# Editing a nanobody against a Streptomyces SH3 domain protein

The target is an SH3 domain-containing protein from Streptomyces. Its binding site spans several strands and neighboring loops, with a mix of aromatic, small and charged side chains.

Target sequence: MPRNRTRLAAAGLALVGAATMTGVAAGTAHAGASGFYVSLQPNSNVRTGPFVVARLLTNTGPTVDRFYMDGVCYLEGDRVTAGGYTTDIWYRGTVFDSASPATYRTAWVWGGNVNIGKDPSDSVDQC

Starting nanobody sequence: QVQLQESGGGLVQPGGSLRLSCAASGSIGSVFLMGWYRQTPGNQRELVATILSDGKINYADSLKGRFTISRENAENTVYLQMNSLKPEDTAIYYCKYLARTSRGYLDDYWGQGTQVTVSS

Structure prediction before any mutation:
């Protein structure tokens, strides 16, 4: 399935430079790494580490937009190809199920199953 | 310490209604999810309803149409309106907030629970 884009870099603002400006123009500022909050793809494994043999904490099951991730950092882990997409980026964070009491406070999800714009995300730093 | 306090539980006849509320006391960080769960003896807590910070709502399939979750926009208060109550709705109802801790991580906060008993 195509990935949801939750954040994109804004196009730069070009200033026309023929006049002196006495007002303050806010430039584009890079947001520091602040984490992300997005849904996970269905049928996605949630694991204890950034590799395919890491212990399985849960699977997100068939329901779209049920599991969510508050992502805090990434690492390069196992390189995986699924659904025509390949990455070695894995995210760590809190994963929760919006439809049960389950919360996984330290969890890893392969980047292809995180509904974020690109891997690695600009919203987090490397762990 | 953050504490969640449920209210509105009690004894009600079949077909009746109750409105549960839950409010946080103490300093709580950004709230990502508020929800209601219920538990009968010997069973795990099960979903009743959740409302996410973006307003998305989820209900247990069996409860759609009878229960309505809502929140106060200006306060961290969540409600559950329960209509057409049946004996099988008898349970302890817990509220849960998913919110940032003082250390910046997202984690659960649970209330103490409020008993709902549906019996003639």
């Amino acid at each position: 399935m195509p990935r949801n884009r939750t954040r994109l870099a804004a196009a730069g603002l070009a200033l026309v430079g023929a006049a002196t400006m006495t007002g303050v123009a806010a430039g584009t500022a890079h947001a520091g790494a602040s984490g992300f909050y997005v849904s996970l793809q269905p049928n996605s494994n949630v694991r204890t580490g950034p590799f395919v043999v890491a212990r399985l904490l849960t699977n997100t099951g068939p329901t779209v937009d049920r599991f969510y991730m508050d992502g805090v950092c990434y690492l390069e882990g196992d390189r995986v190809t699924a659904g025509g997409y390949t990455t070695d980026i894995w995210y760590r964070g809190t994963v929760f199920d919006s439809a049960s009491p389950a919360t996984y406070r330290t969890a890893w999800v392969w980047g292809g199953n995180v509904n974020i714009g690109k891997d690695p995300s600009d919203s987090v730093d490397q762990c | 310490q953050v504490q969640l306090q449920e209210s509105g539980g009690g004894l009600v006849q079949p077909g009746g209604s109750l409105r549960l509320s839950c409010a946080a006391s103490g300093s709580i960080g950004s709230v990502f999810l508020m929800g209601w769960y219920r538990q009968t003896p010997g069973n795990q807590r099960e979903l009743v309803a959740t409302i996410l910070s973006d307003g998305k709502i989820n209900y247990a399939d069996s409860l759609k149409g009878r229960f309505t979750i809502s929140r106060e926009n200006a306060e961290n208060t969540v409600y559950l309106q329960m209509n057409s109550l049946k004996p099988e709705d008898t349970a302890i109802y817990y509220c849960k907030y998913l919110a940032r801790t003082s250390r910046g991580y997202l984690d659960d906060y649970w209330g103490q629970g409020t008993q709902v008993t549906v019996s003639s």

The target's strands contribute Tyr37, Tyr68, Asp70, Thr94, Phe96 and Thr103. Its loops add His30, Gly35, Phe36, Asp65, Arg105 and the stretch from Ser98 to Pro101. Numbering is sequential along each chain and follows no antibody scheme.

All structures and binding effects here are computed predictions, not experimental measurements. Each candidate is made by editing the reference, meaning the best binder so far, and is compared with it. The starting nanobody is the first reference.

## Candidate 1: Phe32 to Ile

Problem: Is the Phe32 to Ile candidate predicted to lose or gain affinity relative to the reference?

Solution: It gains predicted affinity and becomes the reference. In CDR1, the binder's Phe32 rests against target Tyr37. Isoleucine keeps that contact and also reaches target Phe96, suggesting that a compact, branched side chain fits these rings better.

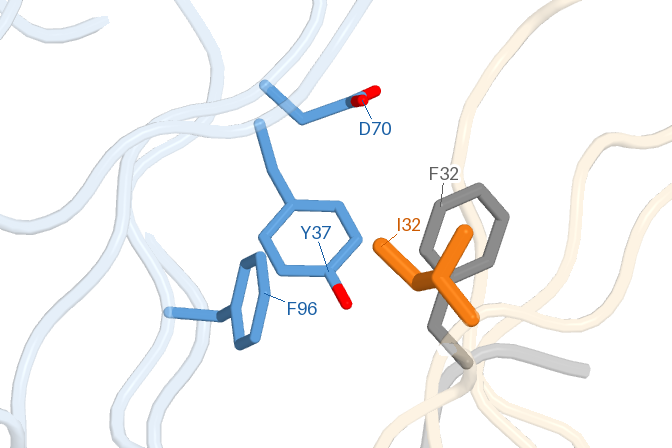
Phe32 to Ile near target Tyr37, Asp70 and Phe96, with the old side chain gray, the new one orange and target residues blue. Here and below, any dashes link polar atoms that lie close in one sampled model; the discussion ignores those that don't recur across predictions.

## Candidate 2: Asn58 to Leu

Problem: Is Asn58 to Leu likely to hurt the interaction with the target?

Solution: No, it is predicted to help greatly, and the edit is carried forward. This CDR2 position trades a hydrogen bond to target Ser98 for nonpolar contact with target Ala99. Leucine may suit the alanine's methyl group, while the old bond may have offered little over bonding to water. Elsewhere, binder Tyr37 moves its hydrogen bond from the backbone of target Ser100 to that of Ala99, and binder Arg100 gains contact with target Ser34 and Gly35.

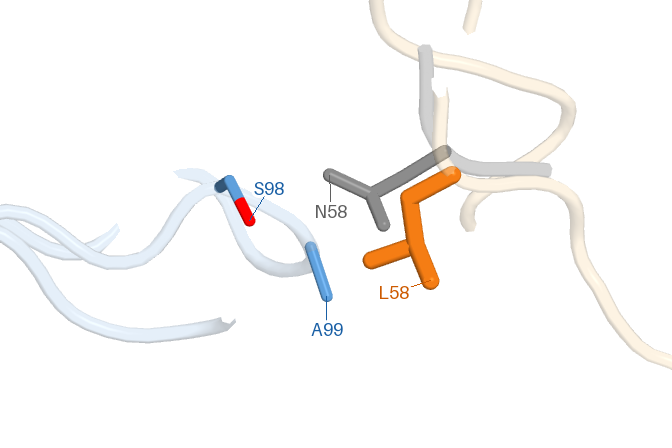
Asn58 to Leu beside target Ser98 and Ala99.

## Candidate 3: Thr50 to Arg and Leu52 to Phe

Problem: What is the expected affinity change for Thr50 to Arg together with Leu52 to Phe?

Solution: A large decrease is expected, so the reference stands. In its CDR2, Thr50 hydrogen-bonds to the backbone of target Ser98, and Leu52 lies against target Tyr37 and Tyr68. The candidate cannot be placed reliably on the target. Both replacements are bulkier, so crowding is plausible, but this pair does not separate their effects.

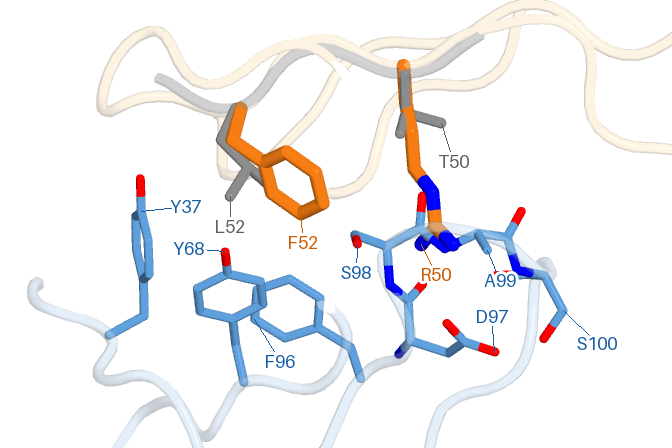
Thr50 to Arg and Leu52 to Phe, laid onto the reference pose near target Tyr37, Tyr68, Phe96 and Ser98.

## Candidate 4: Lys56 to Phe

Problem: Briefly, what does Lys56 to Phe do to predicted binding?

Solution: It impairs predicted binding and is dropped. Lys56 in CDR2 forms a salt bridge with target Asp65. Phenylalanine only grazes target Asp65 and Tyr68, apparently giving up a charge pair for little nonpolar contact.

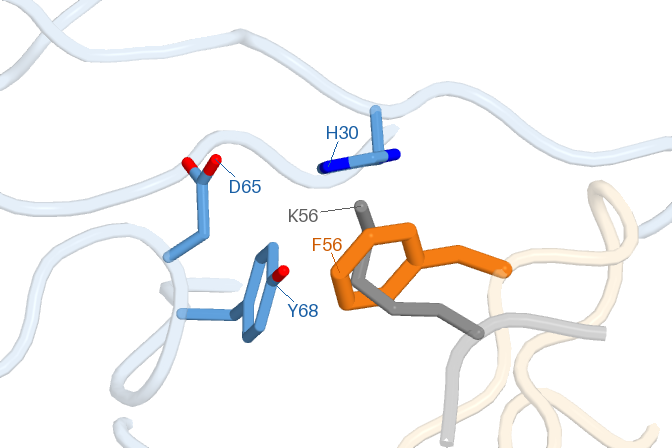
Lys56 to Phe with target His30, Asp65 and Tyr68.

## Candidate 5: Lys56 to Trp

Problem: Does Lys56 to Trp lose or gain modelled affinity against the reference?

Solution: It loses modelled affinity, so lysine stays. Tryptophan leans on target His30 but cannot replace the salt bridge to target Asp65. Binder Ser30 and Val31 pick up contacts with target Ser34, while binder Arg100 loses its hold on target Ser34 and Gly35. Even a ring that finds a partner seems worth less here than the positive charge.

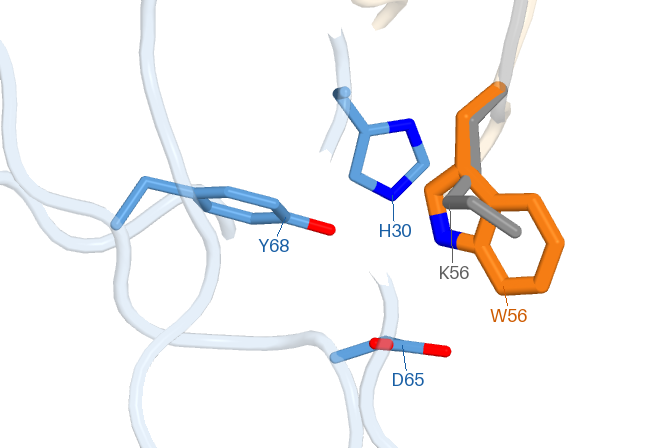
Lys56 to Trp near target His30, Asp65 and Tyr68, with the old binder laid onto the new pose.

## Candidate 6: Ile32 to Phe and Lys56 to Asn

Problem: Are Ile32 to Phe and Lys56 to Asn together likely to hurt the interaction?

Solution: Yes, they are predicted to hurt it badly, and neither is kept. The edits remove the isoleucine touching target Tyr37 and Phe96 and the lysine paired with target Asp65. No dependable bound arrangement emerges. Undoing an earlier gain and removing a charge could both contribute, in unknown shares.

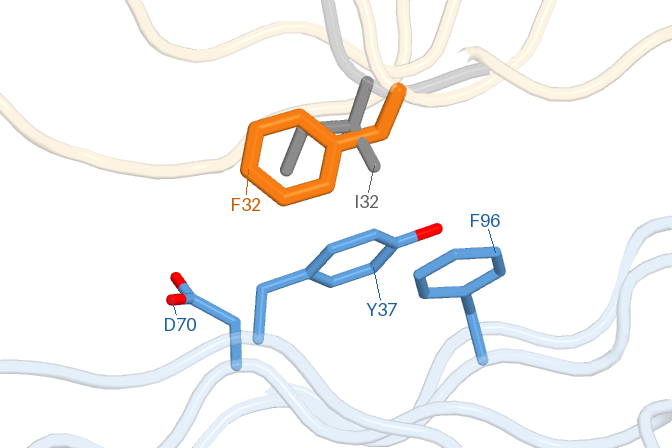
Ile32 to Phe beside target Tyr37, Asp70 and Phe96.

## Candidate 7: Lys96 to Phe and Asp107 to Gln

Problem: What affinity change is expected from Lys96 to Phe with Asp107 to Gln?

Solution: An increase is expected, and both CDR3 edits enter the reference. Binder Lys96 only skims target Ser100 and Pro101, whereas phenylalanine settles against that proline, a common partner for aromatic rings. Binder Asp107 forms a salt bridge with target Arg105, while glutamine finds no lasting partner.

The pose also shifts, and binder Tyr37 returns its hydrogen bond to the backbone of target Ser100. The new ring contact may outweigh the lost charge pair, but neither edit can be credited alone.

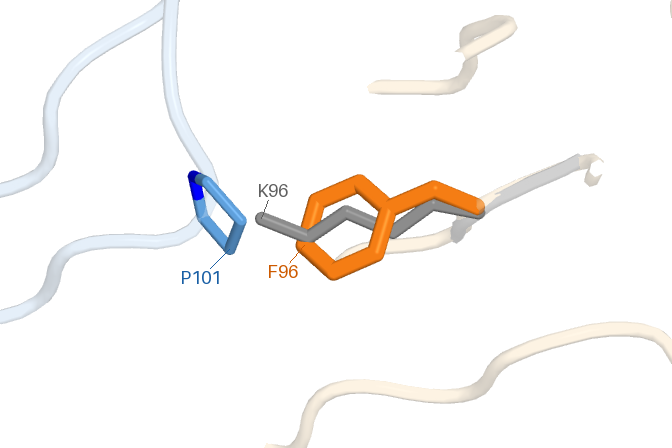
Lys96 to Phe beside target Pro101, with the old binder laid onto the new pose.

## Candidate 8: Leu98 to Asn

Problem: In short, how does Leu98 to Asn affect computed binding?

Solution: It impairs computed binding, and leucine is retained. Leu98 in CDR3 sits against target Phe96, while asparagine makes only glancing contact with target Phe96 and Thr103. A polar amide is probably a poor cover for that ring, and a hydrogen bond gained between binder Asp54 and target Tyr37 does not compensate.

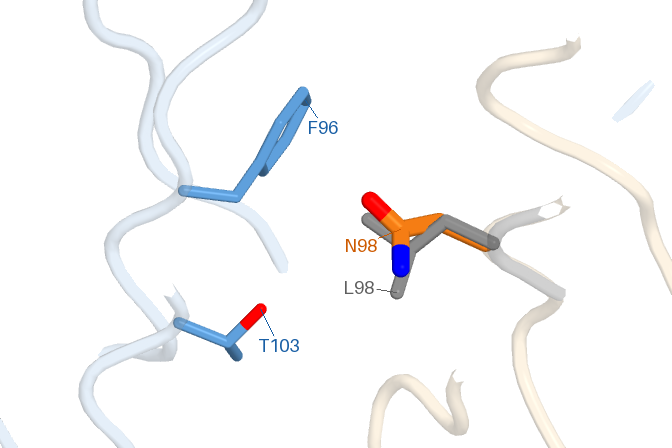
Leu98 to Asn with target Phe96 and Thr103.

## Candidate 9: Leu52 to Tyr

Problem: Is Leu52 to Tyr predicted to lose or gain affinity?

Solution: It loses a great deal of predicted affinity and is set aside. In the reference, binder Leu52 nestles among target Tyr37, Tyr68 and Phe96. With tyrosine, the binder's placement is too uncertain to assign contacts. The space among those rings may be too tight for a long, rigid side chain.

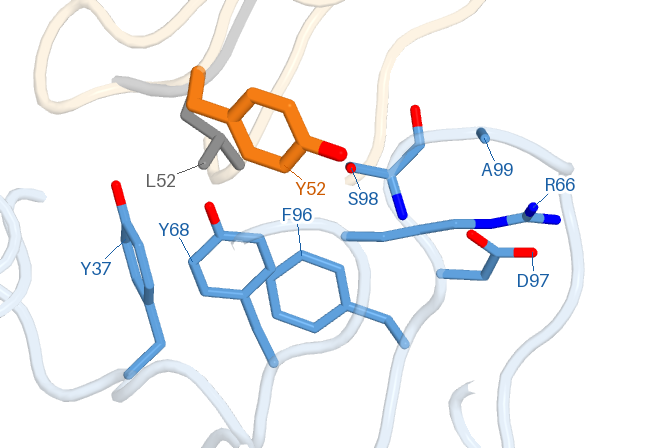
Leu52 to Tyr, laid onto the reference pose near target Tyr37, Tyr68, Phe96 and Ser98.

## Candidate 10: Ser53 to Phe and Arg100 to Leu

Problem: Would Ser53 to Phe plus Arg100 to Leu be expected to harm the interaction?

Solution: Yes, the predicted harm is large, and the reference is unchanged. Ser53 in CDR2 hydrogen-bonds to target Tyr37; phenylalanine instead presses against target His30 and Tyr37. Arg100 in CDR3 forms a salt bridge with target Asp70, which leucine hardly reaches. The bridge from binder Lys56 to target Asp65 also disappears, as does the backbone bond from binder Asp54 to target Tyr37. These polar losses probably matter, though the cost cannot be divided between the edits.

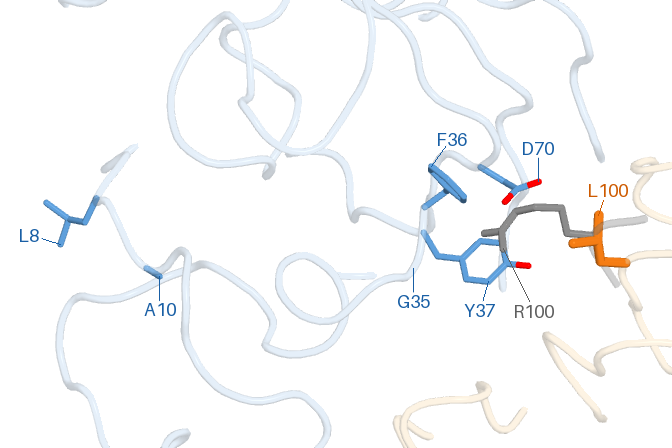
Arg100 to Leu near target Gly35, Phe36, Tyr37 and Asp70.

## Candidate 11: Leu106 to Asp

Problem: What is the expected affinity change for Leu106 to Asp?

Solution: A large decrease is expected, so leucine stays. Leu106 in CDR3 lies across target Asp70, Thr94 and Phe96, and its backbone hydrogen-bonds to target Arg105. The candidate adopts a different pose, with aspartate bonding to target Ser39 and touching target Asn115. Lost nonpolar contact and repulsion from target Asp70 plausibly disfavor the original arrangement.

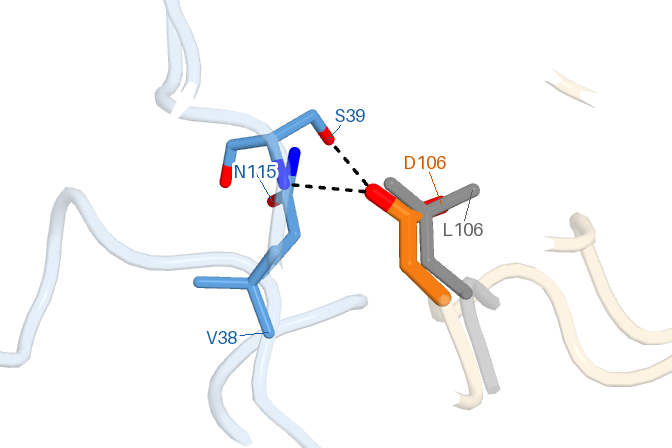
Leu106 to Asp near target Val38, Ser39 and Asn115, with the old binder laid onto the new pose.

## Candidate 12: Ile32 to Phe

Problem: Briefly, what does Ile32 to Phe alone do to modelled binding?

Solution: It impairs modelled binding and is not kept. Phenylalanine retains isoleucine's contacts with target Tyr37 and Phe96 and adds target Phe36 and Asp70, but binder Lys56 loses its salt bridge to target Asp65. The larger ring may disturb the fit elsewhere despite touching more of the target. The preference for isoleucine agrees with candidate 1.

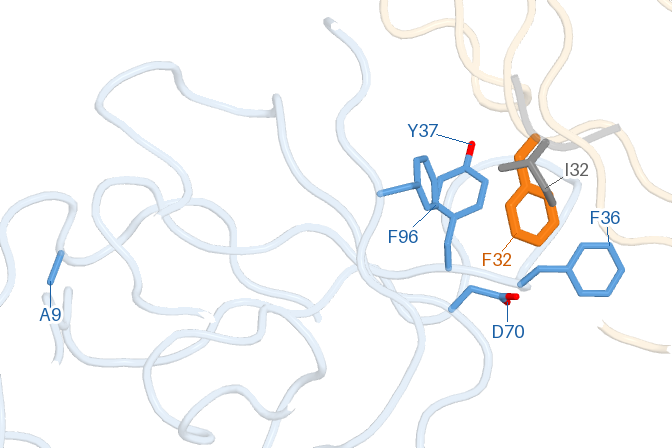
Ile32 to Phe among target Phe36, Tyr37, Asp70 and Phe96.

## Candidate 13: Arg100 to Ser

Problem: Relative to the reference, does Arg100 to Ser lose or gain computed affinity?

Solution: It loses computed affinity, so arginine remains. Serine touches target Ser34 but lacks the charge for a salt bridge to target Asp70. Binder Leu33 gains contact with target Phe96 and binder Asp54 gains a hydrogen bond to target Tyr37, apparently too little to replace the bridge.

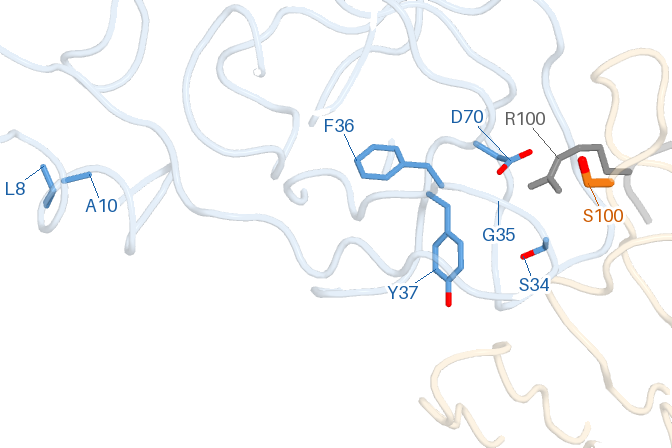
Arg100 to Ser near target Ser34, Gly35, Tyr37 and Asp70.

## Candidate 14: Asp54 to Pro

Problem: Is Asp54 to Pro likely to hurt the interaction?

Solution: Yes, it is predicted to hurt, and the edit is dropped. Asp54 in CDR2 hydrogen-bonds through its backbone to target Tyr37, whereas proline merely brushes target His30 and Tyr37. Binder Ser53 also switches from a side-chain bond to a backbone bond with that tyrosine. Proline lacks an amide hydrogen and restricts the backbone, and either property could upset this loop.

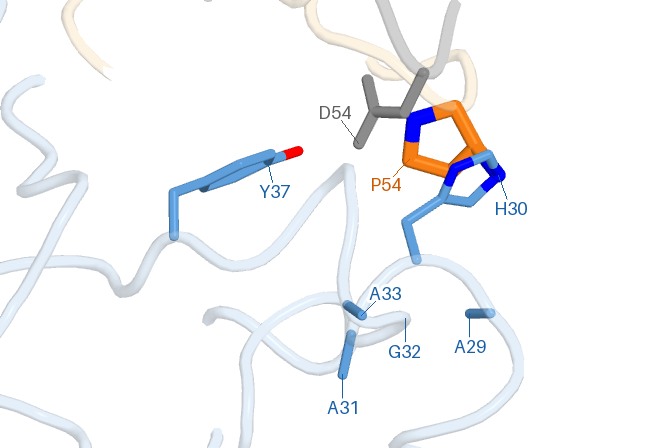
Asp54 to Pro with target Tyr37 and the target stretch from Ala29 to Ala33.

## Candidate 15: Val31 to Ile and Arg100 to Tyr

Problem: How is affinity expected to change with Val31 to Ile and Arg100 to Tyr?

Solution: It is expected to decrease, and neither edit is adopted. Position 31 in CDR1 has no persistent target contact with either side chain. Binder Tyr100 touches target Ser34 and replaces the salt bridge to target Asp70 with a hydrogen bond. The pose shifts, parting binder Lys56 from target Asp65 and binder Leu106 from target Phe96. Lost charge would fit candidate 13, although an effect of Val31 to Ile cannot be excluded.

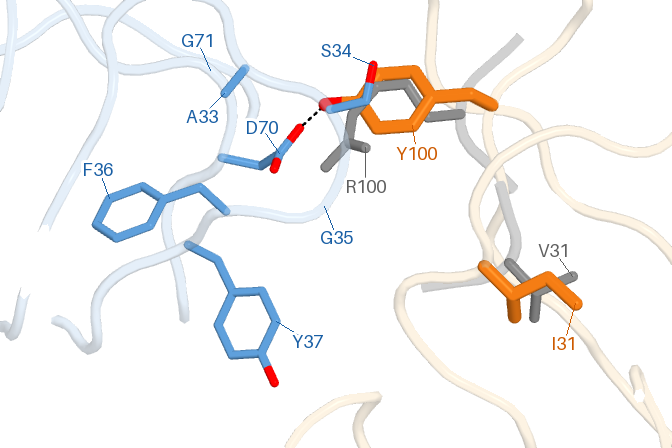
Val31 to Ile and Arg100 to Tyr, shown with target Ser34, Gly35, Tyr37 and Asp70.

## Candidate 16: Leu98 to Gly

Problem: In brief, what does Leu98 to Gly mean for predicted binding?

Solution: It severely impairs predicted binding, and the reference holds. Glycine removes the side chain that meets target Phe96, and no trustworthy pose results. As with asparagine, loss of nonpolar contact is a likely cause, perhaps compounded here by a more flexible CDR3.

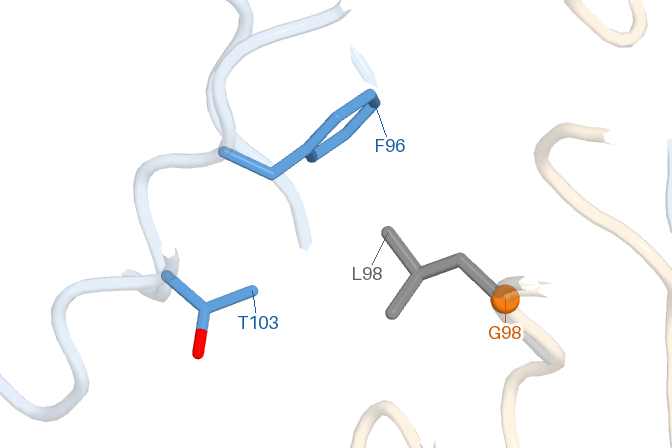
Leu98 to Gly, laid onto the reference pose beside target Phe96 and Thr103.

## Candidate 17: Gly29 to Met

Problem: Is Gly29 to Met predicted to lose or gain affinity?

Solution: Neither: predicted affinity is about the same, and the reference keeps glycine. This CDR1 position makes no stable contact with the target before or after the edit, which probably explains why the added side chain matters so little.

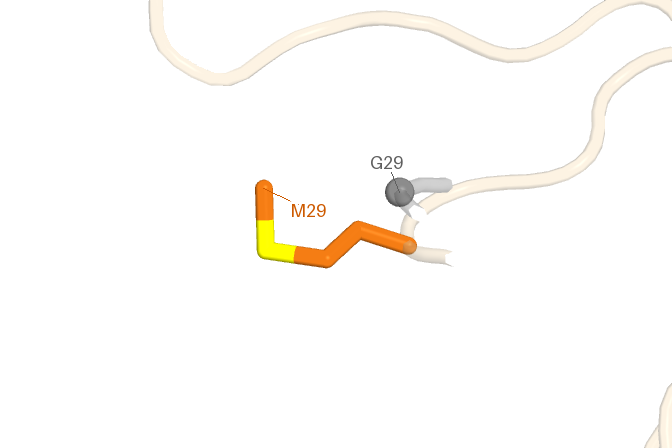
Gly29 to Met, with the old binder laid onto the new pose and no target residue close enough to draw.

## Candidate 18: Leu52 to Phe

Problem: Is Leu52 to Phe on its own likely to harm the interaction?

Solution: Yes, it is predicted to do so severely, and leucine stays. Phenylalanine still meets target Tyr37, Tyr68 and Phe96 and adds target Ser98, but binder Ser53 and Asp54 lose their hydrogen bonds to target Tyr37. As with tyrosine, the ring seems too bulky for this spot. This edit could be enough to explain candidate 3, leaving the effect of Thr50 to Arg unknown.

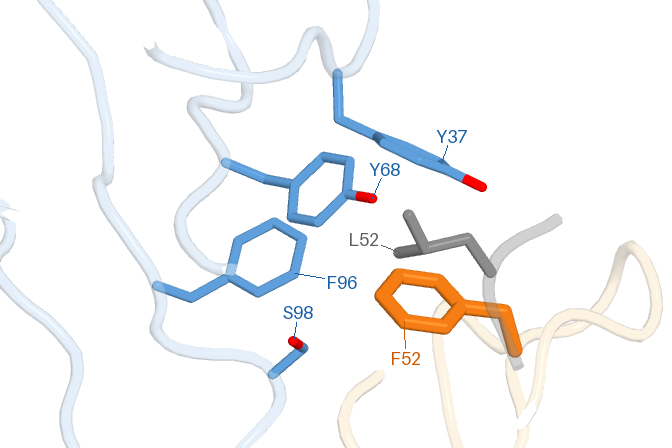
Leu52 to Phe among target Tyr37, Tyr68, Phe96 and Ser98.

## The resulting design

The best design is candidate 7, which carries Phe32 to Ile, Asn58 to Leu, Lys96 to Phe and Asp107 to Gln. It is predicted to bind far better than the starting nanobody, and its interface is modelled with confidence.

Final sequence: QVQLQESGGGLVQPGGSLRLSCAASGSIGSVILMGWYRQTPGNQRELVATILSDGKILYADSLKGRFTISRENAENTVYLQMNSLKPEDTAIYYCFYLARTSRGYLQDYWGQGTQVTVSS

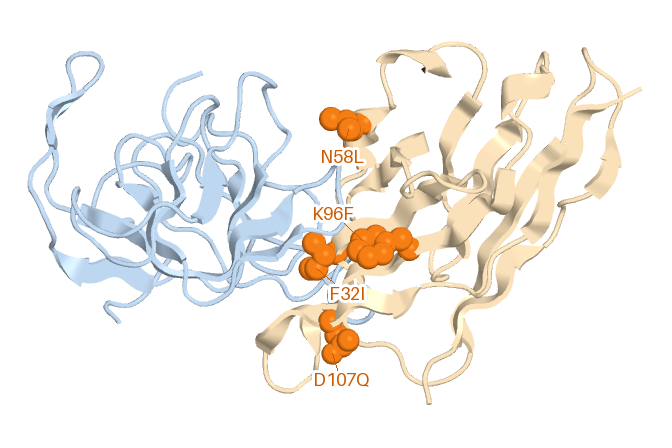
The whole final complex, with the target pale blue, the binder pale orange and side chains that differ from the start as orange spheres.

## What this target wants from a binder

The predictions favor branched, nonpolar side chains against the target's aromatic patch of Tyr37, Tyr68 and Phe96. Binder Ile32, Leu52, Leu98 and Leu106 fill that role.

Along the target loop from Ser98 to Pro101, they favor binder Leu58 against target Ala99, the largest predicted gain from a single edit. Binder Phe96 against target Pro101 is supported only in combination with binder Gln107. Binder Tyr37, Leu47, Thr50 and Trp110 also line this loop, but none is edited alone.

Among polar contacts, the predictions favor positive side chains facing the target's aspartates: binder Lys56 for target Asp65, and binder Arg100 for target Asp70. They also favor a CDR2 shape that lets binder Ser53 and Asp54 hydrogen-bond to target Tyr37.

On the same predicted evidence, the binder changes to avoid are aromatic rings at 32 and especially 52, uncharged replacements at 56 or 100, proline at 54, asparagine or glycine at 98, and aspartate at 106.